The target is a bacterial phytanoyl-CoA dioxygenase.

Target sequence: MKLNSEFEQFWENGYIIVREAFEKEEMQIIKRVITLQHEINQRVEDVRERILEGERPFFETIFVWNDTARHDIFAKATRSHKIMERLEFFYGDEVYVYHNKVALKYPGIIGFAYHQDYAYWYGMGNLYPDMASAFIAVDKSNKQNGCLKIIEGSHKMGRIDHVFNDGVANSEVCPDRLAVILKKLPEVHLELNAGDMVIFHCNTLHGSDDNNSKNSRIALIGTYNTKHNNPYPTNHTHPNYQPQAKVYERITEADMNALPDFELEFLDQTTDACSSL

Starting binder sequence: GTEKVIKFLEKLRDATEEELEELSQSQEYKDVLKILMSERMFKMVSNSKYHLRILVKAFAKVAKQIKDPELLIEAAKIVVGQFMFHFFGYPF

Here is the predicted structure of the unmutated complex.
């Protein structure tokens, strides 16, 4: 009954909000993992220095990965049955984790312009917009710290053209077209507590405002592809479908023992990518 | 152009850890990055000592494995692509 209602909302609006999808305590554990990483602390200091020098730095992403066999705390969250079972029901197909990232919007970081994720995945070889993302709020997310904003129903337009402009963090929709879209479709700011999540379609227009607060807005973002939508071969790192075990267990302190070494993973992935040369 | 990239990568092949750290902050390295990546990518990478250090380590690792100069260029492009994907991802 609830799943049928969520199905209708997802396809009508292009997104759903799942309140308390994870416990706040689970997010506290994830946040500790994120903030205790030496690599992340160095990134935070670099950003702080740029802000003190008067820059308005772009959105910072750390820890992007696409390994389907991963067993760390991040994989435990992004392979949660709470996400994957919903997506399998929405799309009528098996799904797999395709692309993950930790999104780090610290004080002073500017937001993302409105875009569709499928504008990118289309170029990377996915023939169908049979993909979605899950935005898991690790921190409370509100207008002051740059929460997600979306345009309801925008996925129904299909994929539209994007451009890159200097001075924005990402590709964006043409401003004249965006102005027309905003007259016809409602803009919604998605304020979330830690442990809430948003699941949204790959053609849903979304972005975020600047973080003008004193508080971080950290999120864990999973992107999912459907079983029959493998990217055609190019020189990219996104995986073909492989079955993935869904996680039914809650995140606990014990999961801090299975931490990734992102630098080593990158160096190994680079070696593997070059091995066919 | 590509001759600068090849010569830099060949220099990395014999570099010590201390030399890699120094090279990660060098103008020569930044000039090579400007050849290998878009202006937008360069701005994202050059703002972080951490990213510059990790990327130069990846270049050094690949340069030790690949002797053919033309294959070094292809390897450098793969390194940049993997790096941008791994550390910056695609816009959300």
């Amino acid at each position: 009954m609830k799943l049928n209602s969520e199905f209708e909302q997802f396809w009508e609006n292009g997104y759903i909000i799942v309140r308390e999808a994870f416990e706040k305590e689970e997010m506290q554990i994830i946040k500790r993992v994120i903030t205790l990483q030496h690599e992340i602390n160095q990134r935070v200091e670099d950003v702080r220095e740029r802000i003190l020098e008067g820059e308005r730095p772009f959105f910072e992403t750390i820890f992007v990965w696409n390994d389907t066999a991963r067993h760390d705390i991040f994989a435990k969250a992004t392979r949660s049955h709470k996400i994957m079972e919903r997506l399998e029901f929405f799309y009528g197909d098996e799904v797999y984790v395709y692309h993950n990232k930790v999104a780090l919007k610290y004080p002073g970081i500017i937001g993302f312009a409105y875009h569709q994720d499928y504008a990118y995945w289309y170029g990377m070889g996915n023939l169908y917009p049979d993909m979605a993302s899950a935005f898991i709020a690790v921190d409370k997310s509100n207008k002051q710290n740059g929460c997600l904003k979306i345009i309801e129903g925008s996925h129904k337009m299909g994929r539209i053209d994007h451009v890159f402009n200097d001075g924005v963090a990402n590709s964006e929709v043409c401003p004249d077209r965006l102005a027309v879209i905003l007259k016809k479709l409602p803009e919604v700011h998605l304020e979330l507590n830690a442990g809430d999540m948003v699941i949204f379609h790959c053609n849903t227009l979304h972005g975020s405002d600047d973080n003008n607060s004193k508080n971080s807005r950290i999120a864990l973002i999973g992107t999912y592809n459907t079983k029959h939508n493998n990217p055609y071969p190019t020189n990219h790192t996104h995986p073909n479908y492989q079955p993935q075990a869904k996680v039914y267990e809650r995140i606990t302190e014990a999961d801090m023992n299975a931490l990734p070494d992102f630098e080593l993973e990158f160096l190994d992935q680079t070696t593997d990518a070059c091995s066919s040369l | 152009g590509t001759e600068k990239v090849i010569k830099f990568l060949e220099k990395l092949r014999d570099a010590t850890e201390e030399e890699l750290e120094e090279l990660s902050q060098s103008q020569e390295y930044k000039d090579v990055l400007k050849i290998l990546m878009s202006e937008r990518m360069f701005k994202m990478v050059s703002n972080s000592k951490y990213h510059l250090r990790i990327l130069v380590k990846a270049f050094a690792k690949v340069a030790k494995q690949i002797k053919d100069p033309e294959l070094l260029i292809e390897a450098a492009k793969i390194v940049v692509g993997q790096f941008m994907f791994h550390f910056f991802g695609y816009p959300f």

All structures and outcomes here are computational predictions, and none has been tested by experiment.

## Mutant 1: Ala58Asn

Ala58, in binder helix 5, rests against target Phe266. With asparagine in its place, predicted binding is much weaker than for the starting design, which remains the baseline. The mutant has no reliable placement on the target. A larger, polar amide probably fits poorly against the aromatic ring.

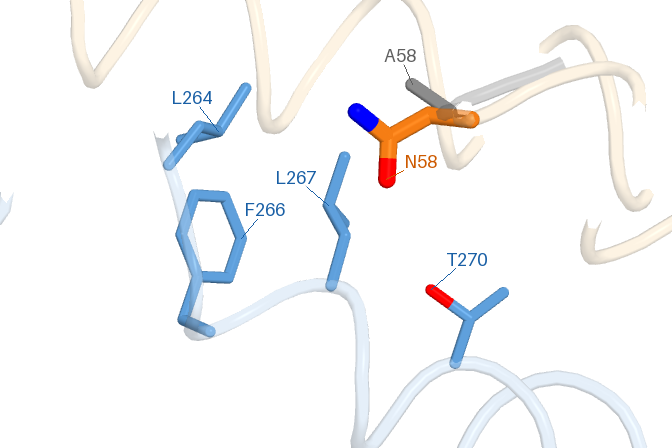
Ala58Asn near target Phe266, Leu267 and Thr270, with the old side chain gray, the new one orange and target residues blue. In every panel, a dashed line is a polar contact in that particular model; some don't hold up in repeat predictions, and the text doesn't count them.

## Mutant 2: Lys61Gln/Gln65His/His86Phe

In helix 5, Lys61 forms a salt bridge with target Asp268, and Gln65 grazes target Thr271. His86, in helix 6, hydrogen bonds to the target backbone at Val64 and Phe262 and lies against Phe266. Computed binding drops sharply, and the baseline stands. The complex is too uncertain to interpret. Glutamine cannot form the salt bridge and phenylalanine has no polar side-chain atoms, but their effects cannot be separated here.

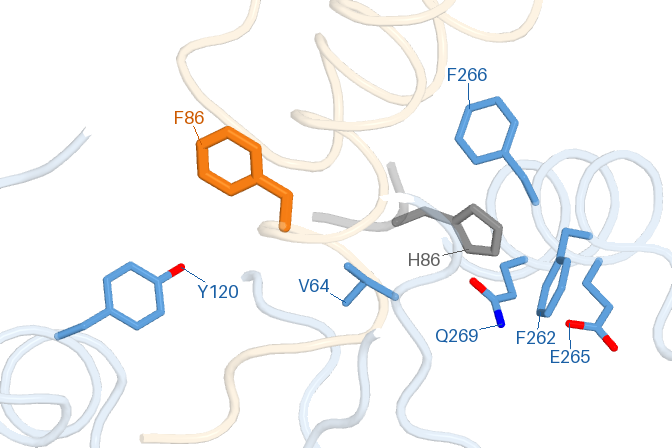
His86Phe, overlaid on the baseline pose, near target Val64, Phe262 and Phe266.

## Mutant 3: Ala75Leu

Ala75, in helix 6, only brushes target Cys274 and Leu277. Leucine makes predicted binding much weaker and is not kept. No dependable binding mode emerges, and the faint original contacts do not explain so large a loss.

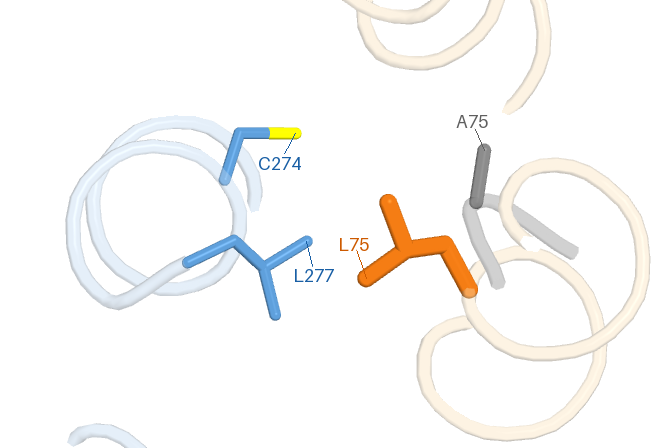
Ala75Leu beside target Cys274 and Leu277.

## Mutant 4: Phe83Gln

Phe83, also in helix 6, presses against target Phe266. Computed binding goes down steeply with glutamine, so phenylalanine stays. The mutant's position on the target is unresolved. A flexible, polar side chain is likely a poor substitute for a broad hydrophobic ring here.

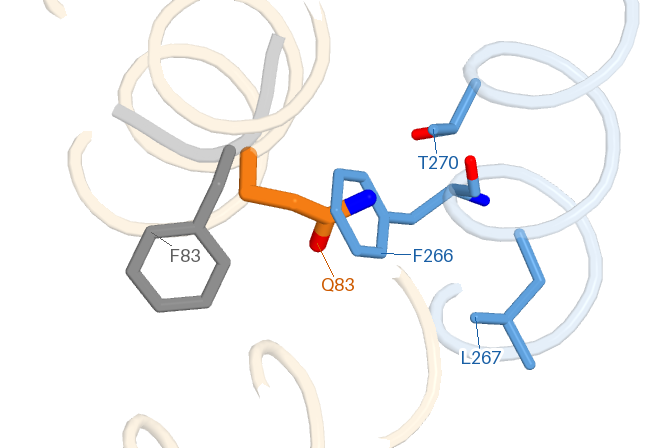
Phe83Gln, overlaid on the baseline pose, near target Phe266, Leu267 and Thr270.

## Mutant 5: Lys61Arg/His86Tyr/Phe87Gln

Lys61 pairs with target Asp268, His86 bonds to the target backbone, and both His86 and Phe87 touch target Phe266. Predicted binding is stronger, and this mutant becomes the baseline.

Arg61 keeps the salt bridge and also lies against target Leu267. Tyr86 contacts target Trp65 and Phe266, without the earlier hydrogen bonds, while Gln87 only skims Phe266. The added packing at 61 and 86 may outweigh the losses, though no single mutation can be credited.

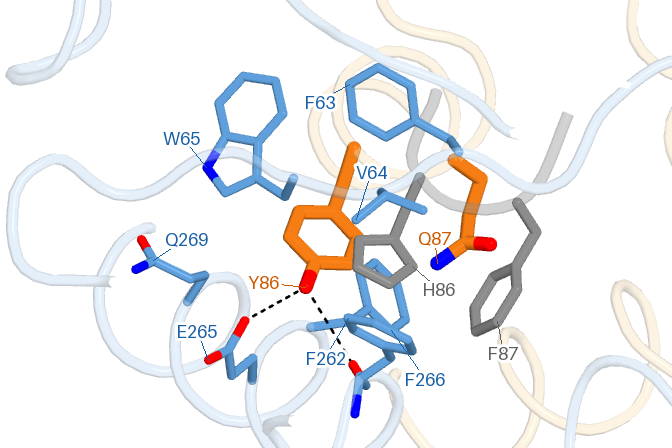
His86Tyr and Phe87Gln near target Val64, Trp65, Phe262 and Phe266.

## Mutant 6: Lys57Tyr/Ala58Val/Ile78Met

Lys57 forms a salt bridge with target Glu263, Ala58 meets target Phe266, and Ile78 covers target Ala273, Cys274 and Leu277. Together the mutations lower computed binding greatly, and they are discarded. There is no trustworthy complex to inspect. Losing the charge pair, crowding position 58 or reshaping position 78 could each contribute.

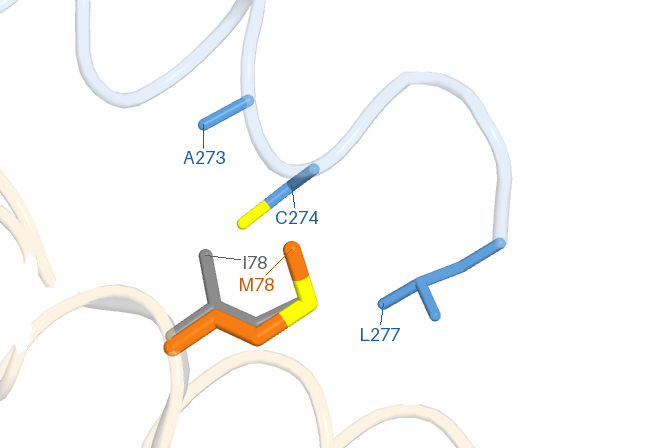
Ile78Met, overlaid on the baseline pose, beside target Ala273, Cys274 and Leu277.

## Mutant 7: Tyr50Val/Tyr86Ile/Gly89Met

Tyr50, in helix 5, lies against target Glu39 and Arg43, and Tyr86 against target Trp65 and Phe266. Gly89, in a loop, has a glancing contact with target His99. Predicted binding is far weaker, leaving the baseline unchanged. The mutant finds no convincing orientation. Valine and isoleucine may cover less surface than the rings they replace, and methionine may crowd the loop.

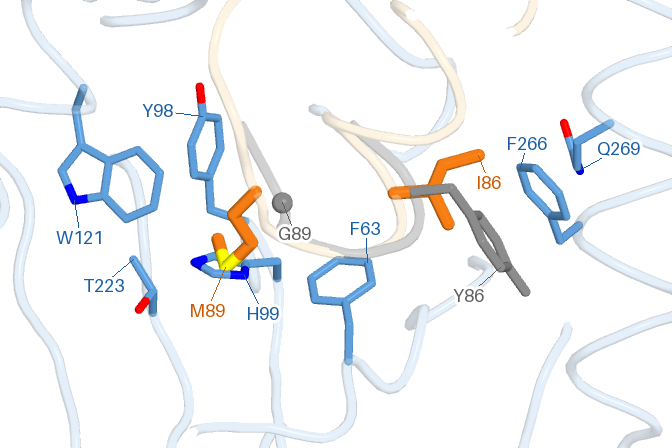
Tyr86Ile and Gly89Met, overlaid on the baseline pose, near target Phe63, His99, Trp121 and Phe266.

## Mutant 8: Ile54Leu/Ala58Ile/Val79Leu

Ile54 contacts target Glu263 and Phe266, Ala58 shares that ring, and Val79 touches target Thr270. Computed binding falls a long way, and none of the mutations is retained. The docking is again uncertain. All the replacements are hydrophobic, so shape is the likelier problem. Asparagine, valine and isoleucine at 58 have each accompanied a large loss, suggesting a tight space, although only asparagine was tried alone.

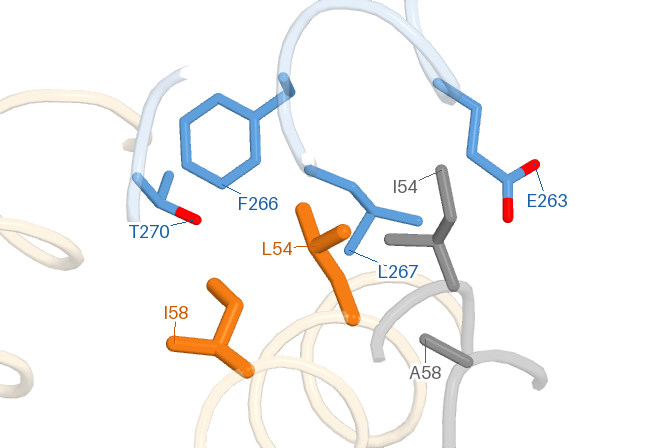
Ile54Leu and Ala58Ile near target Glu263, Phe266, Leu267 and Thr270.

## Mutant 9: Arg61Gln

Arg61 lies along target Leu267 and forms the salt bridge with Asp268. With glutamine, predicted binding is much weaker, so arginine stays. No well-defined complex is obtained. This isolated change suggests that position 61 needs a long, positively charged side chain, and it could account for the result of mutant 2.

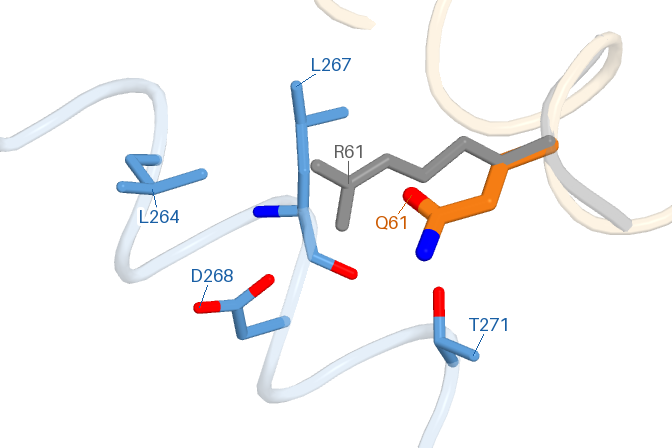
Arg61Gln, overlaid on the baseline pose, near target Leu267, Asp268 and Thr271.

## Mutant 10: Gln82Arg/Gln87Tyr

In helix 6, Gln82 rests on target Ala273, and Gln87 makes marginal contact with target Phe266. Computed binding goes up, and both mutations enter the baseline.

Arg82 hydrogen bonds to target Gln269 and lies against Thr270. Tyr87 returns a ring to target Phe266, and its backbone hydrogen bonds to target Thr61. Binder Asn47 and Arg61 also gain contacts with target Glu55 and Thr271, respectively. Arginine's reach and the restored aromatic packing may both help.

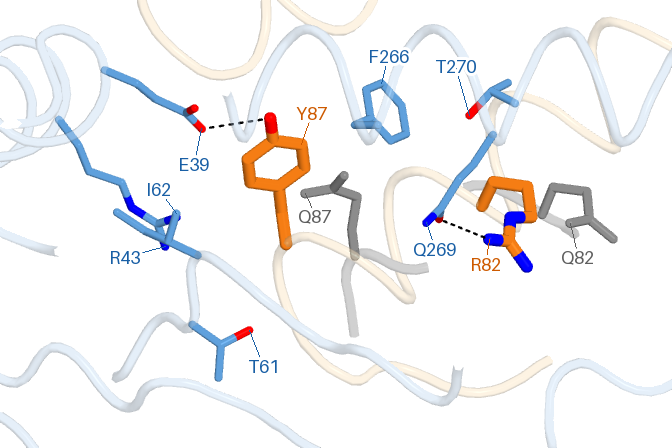
Gln82Arg and Gln87Tyr near target Thr61, Phe266, Gln269 and Thr270.

## Mutant 11: Phe83Val

The ring of Phe83 sits against target Phe266. Predicted binding is weaker with valine, and the baseline holds. Val83 still reaches Phe266, but binder Ala58 loses its contact with that ring, and small gains elsewhere evidently do not compensate. Together with mutant 4, this suggests that a hydrophobic side chain preserves the arrangement and a large aromatic one fills the site better.

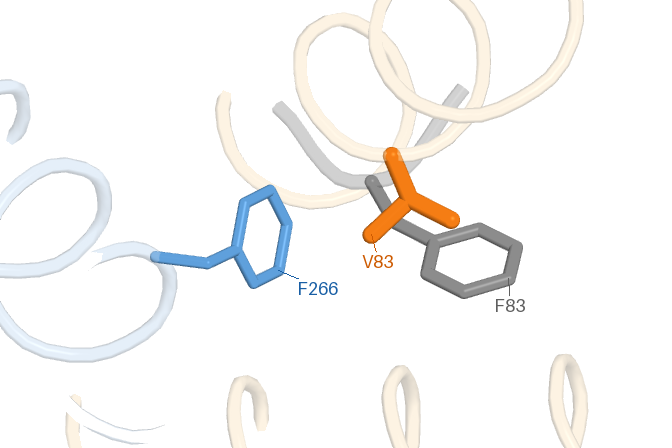
Phe83Val beside target Phe266.

## Mutant 12: Met44Asp/Ser48Lys/Ala75Leu

Met44, in helix 4, contacts target Phe58. Ser48, in a loop, hydrogen bonds to target Asp46 and touches Arg50, while Ala75 sits at the fringe of target Cys274 and Leu277. Computed binding goes down heavily, and the mutant is set aside. Its placement is unreliable. Aspartate beside a ring and lysine near an arginine both look unfavorable, but Ala75Leu caused a large loss by itself, so neither can be judged.

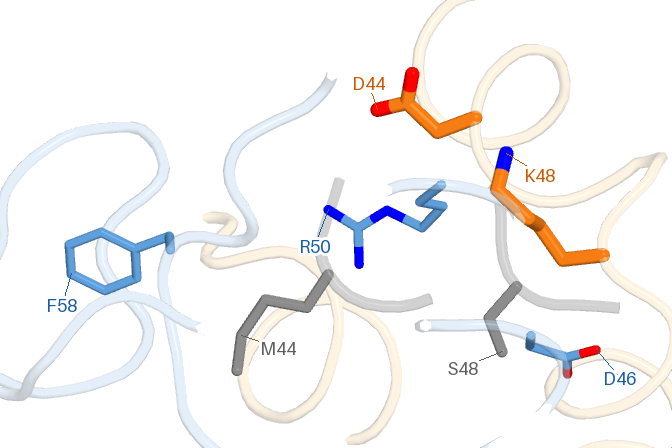
Ser48Lys and Met44Asp near target Asp46, Arg50 and Phe58.

## Mutant 13: Arg40Met/Lys49Glu/Tyr87Arg

Arg40, in helix 4, lies on target Phe164 and hydrogen bonds to the backbone of Val168 and Ala169. The backbone of Lys49 bonds to target Asp46, and Tyr87 engages target Thr61 and Phe266. Predicted binding is far weaker, and the baseline is unchanged.

Met40 only grazes target Asp166, Glu49 makes no lasting contact, and Arg87 brings a positive charge close to target Arg43. Lost hydrogen bonds and charge repulsion probably act together.

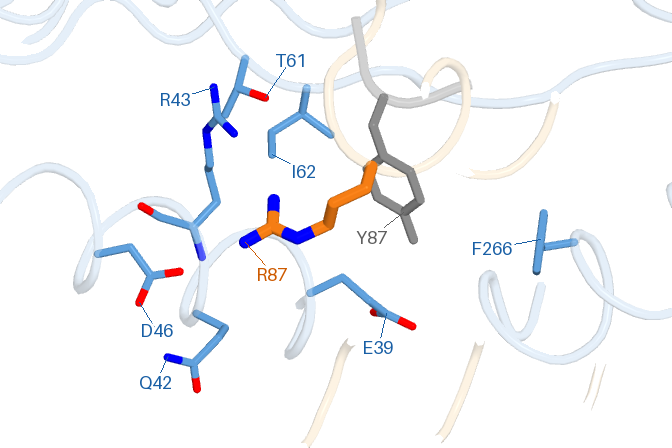
Tyr87Arg near target Arg43, Thr61 and Phe266.

## Mutant 14: Arg61Lys/Arg82Gln/Tyr87Phe

These mutations restore the starting residues. In the baseline, Arg61 contacts target Leu267, Asp268 and Thr271, Arg82 contacts target Gln269 and Thr270, and Tyr87 contacts target Thr61 and Phe266. Computed binding goes down, so the reversions are dropped.

Lys61 keeps only the salt bridge, Gln82 returns to target Ala273, and Phe87 touches Phe266 without the backbone bond to Thr61. The arginines and tyrosine appear to be worth more as a group, perhaps because they engage more of the target.

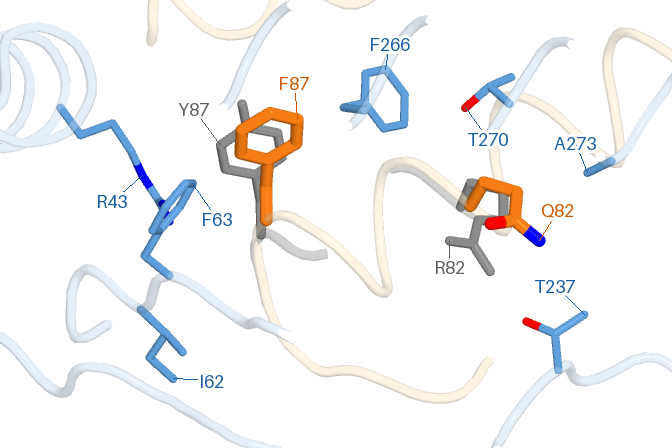
Tyr87Phe and Arg82Gln near target Arg43, Phe266, Thr270 and Ala273.

## Mutant 15: Ile54Arg/Arg61Gly

Ile54 sits against target Glu263 and Phe266, while Arg61 pairs with target Asp268 and touches Leu267 and Thr271. The mutant's predicted binding is much weaker, and it is not carried forward.

Arg54 gains a salt bridge with target Glu263, a hydrogen bond to Gln42 and contact with Glu39, but leaves Phe266. Gly61 has no persistent target contact. The new polar interactions apparently cannot repay these losses, and mutant 9 suggests that the change at 61 could suffice.

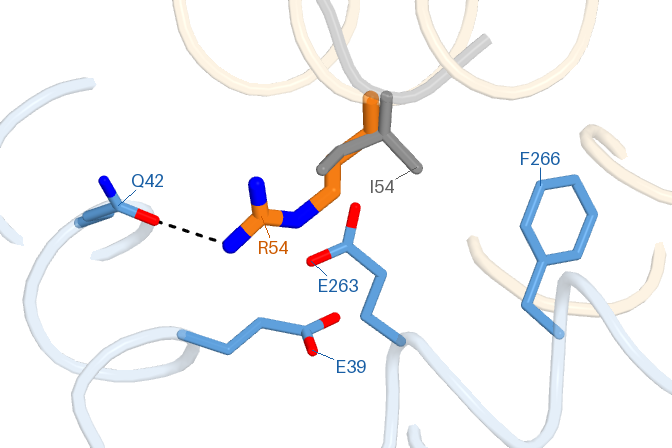
Ile54Arg among target Glu39, Gln42, Glu263 and Phe266.

## Mutant 16: Ala75Lys/Ile78Pro/Tyr87Gln

Ala75 lightly touches target Cys274 and Leu277, Ile78 packs against both, and Tyr87 meets target Thr61 and Phe266. Computed binding decreases, and the baseline remains.

Lys75 now lies against Cys274 and Leu277, so size alone is unlikely to explain the earlier Ala75Leu result. Pro78 loses steady contact with the target and may distort helix 6, since proline lacks a backbone hydrogen-bond donor. Gln87 still touches Phe266, with its backbone bonded to target Arg43. Proline is a plausible cause, but its effect is not isolated.

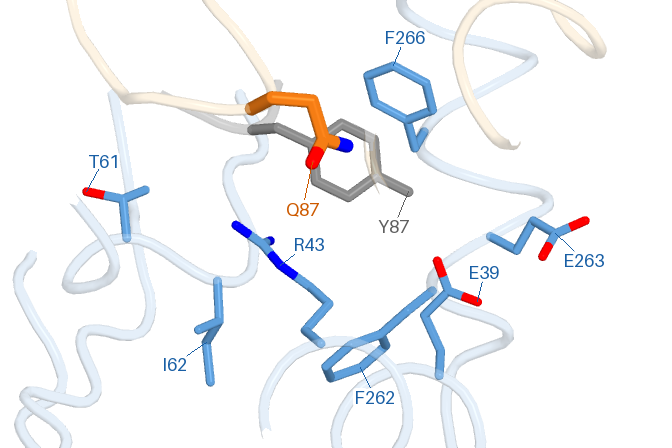
Tyr87Gln near target Arg43, Thr61 and Phe266.

## Mutant 17: Pro91Ile

Pro91, in the binder's C-terminal loop, contacts target Tyr120 and Met124. With isoleucine, predicted binding is stronger, and the mutation joins the baseline. Ile91 keeps the Met124 contact and trades Tyr120 for target His238, while binder Arg40, Asn47 and Tyr50 each give up an interaction. A branched hydrophobic side chain or a freer backbone may fit better, though the contacts alone do not settle why.

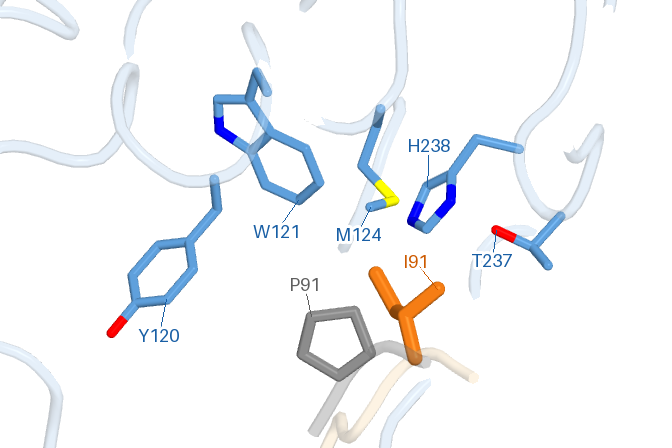
Pro91Ile near target Tyr120, Met124 and His238.

## What the target favors

Mutant 17 is the best design overall. It carries Lys61Arg/Gln82Arg/His86Tyr/Phe87Tyr/Pro91Ile, and its predicted binding is much stronger than that of the starting design, with a confidently modelled interface.

Final binder sequence: GTEKVIKFLEKLRDATEEELEELSQSQEYKDVLKILMSERMFKMVSNSKYHLRILVKAFARVAKQIKDPELLIEAAKIVVGRFMFYYFGYIF

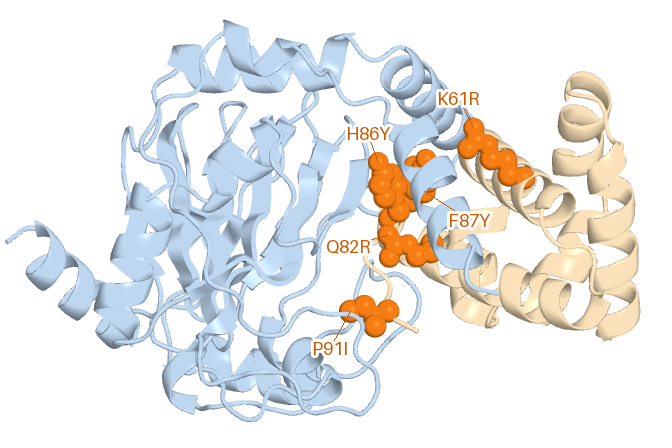
The final complex, with the target pale blue, the binder pale orange and side chains that differ from the start as orange spheres.

The predictions favor a hydrophobic cluster around target Phe266, formed by binder Ile54, Ala58, Phe83, Tyr86 and Tyr87. Position 58 does best small and position 83 large and aromatic. The tyrosines at 86 and 87 arrived with other mutations, so their individual value is less certain. In the final complex, Tyr86 also contacts target Phe63 and hydrogen bonds to Glu265 and the backbone at Val64 and Phe262.

Around this cluster, the predictions favor long, positive side chains. The clearest case is position 61, opposite target Asp268, with Lys57 pairing with target Glu263 and Arg82 bonding to target Gln269. Farther out, binder Ser48 and Tyr50 meet target Asp46, while Ile78 covers target Cys274 and Leu277. Isoleucine is preferred to proline at 91, beside target Met124 and His238.

The changes to avoid, on these predictions, are enlarging Ala58, removing the charge at 61, making Phe83 smaller or polar, and placing leucine at 75. Arginine at 87, close to target Arg43, and proline at 78 also look unfavorable, although each was tried only alongside other mutations.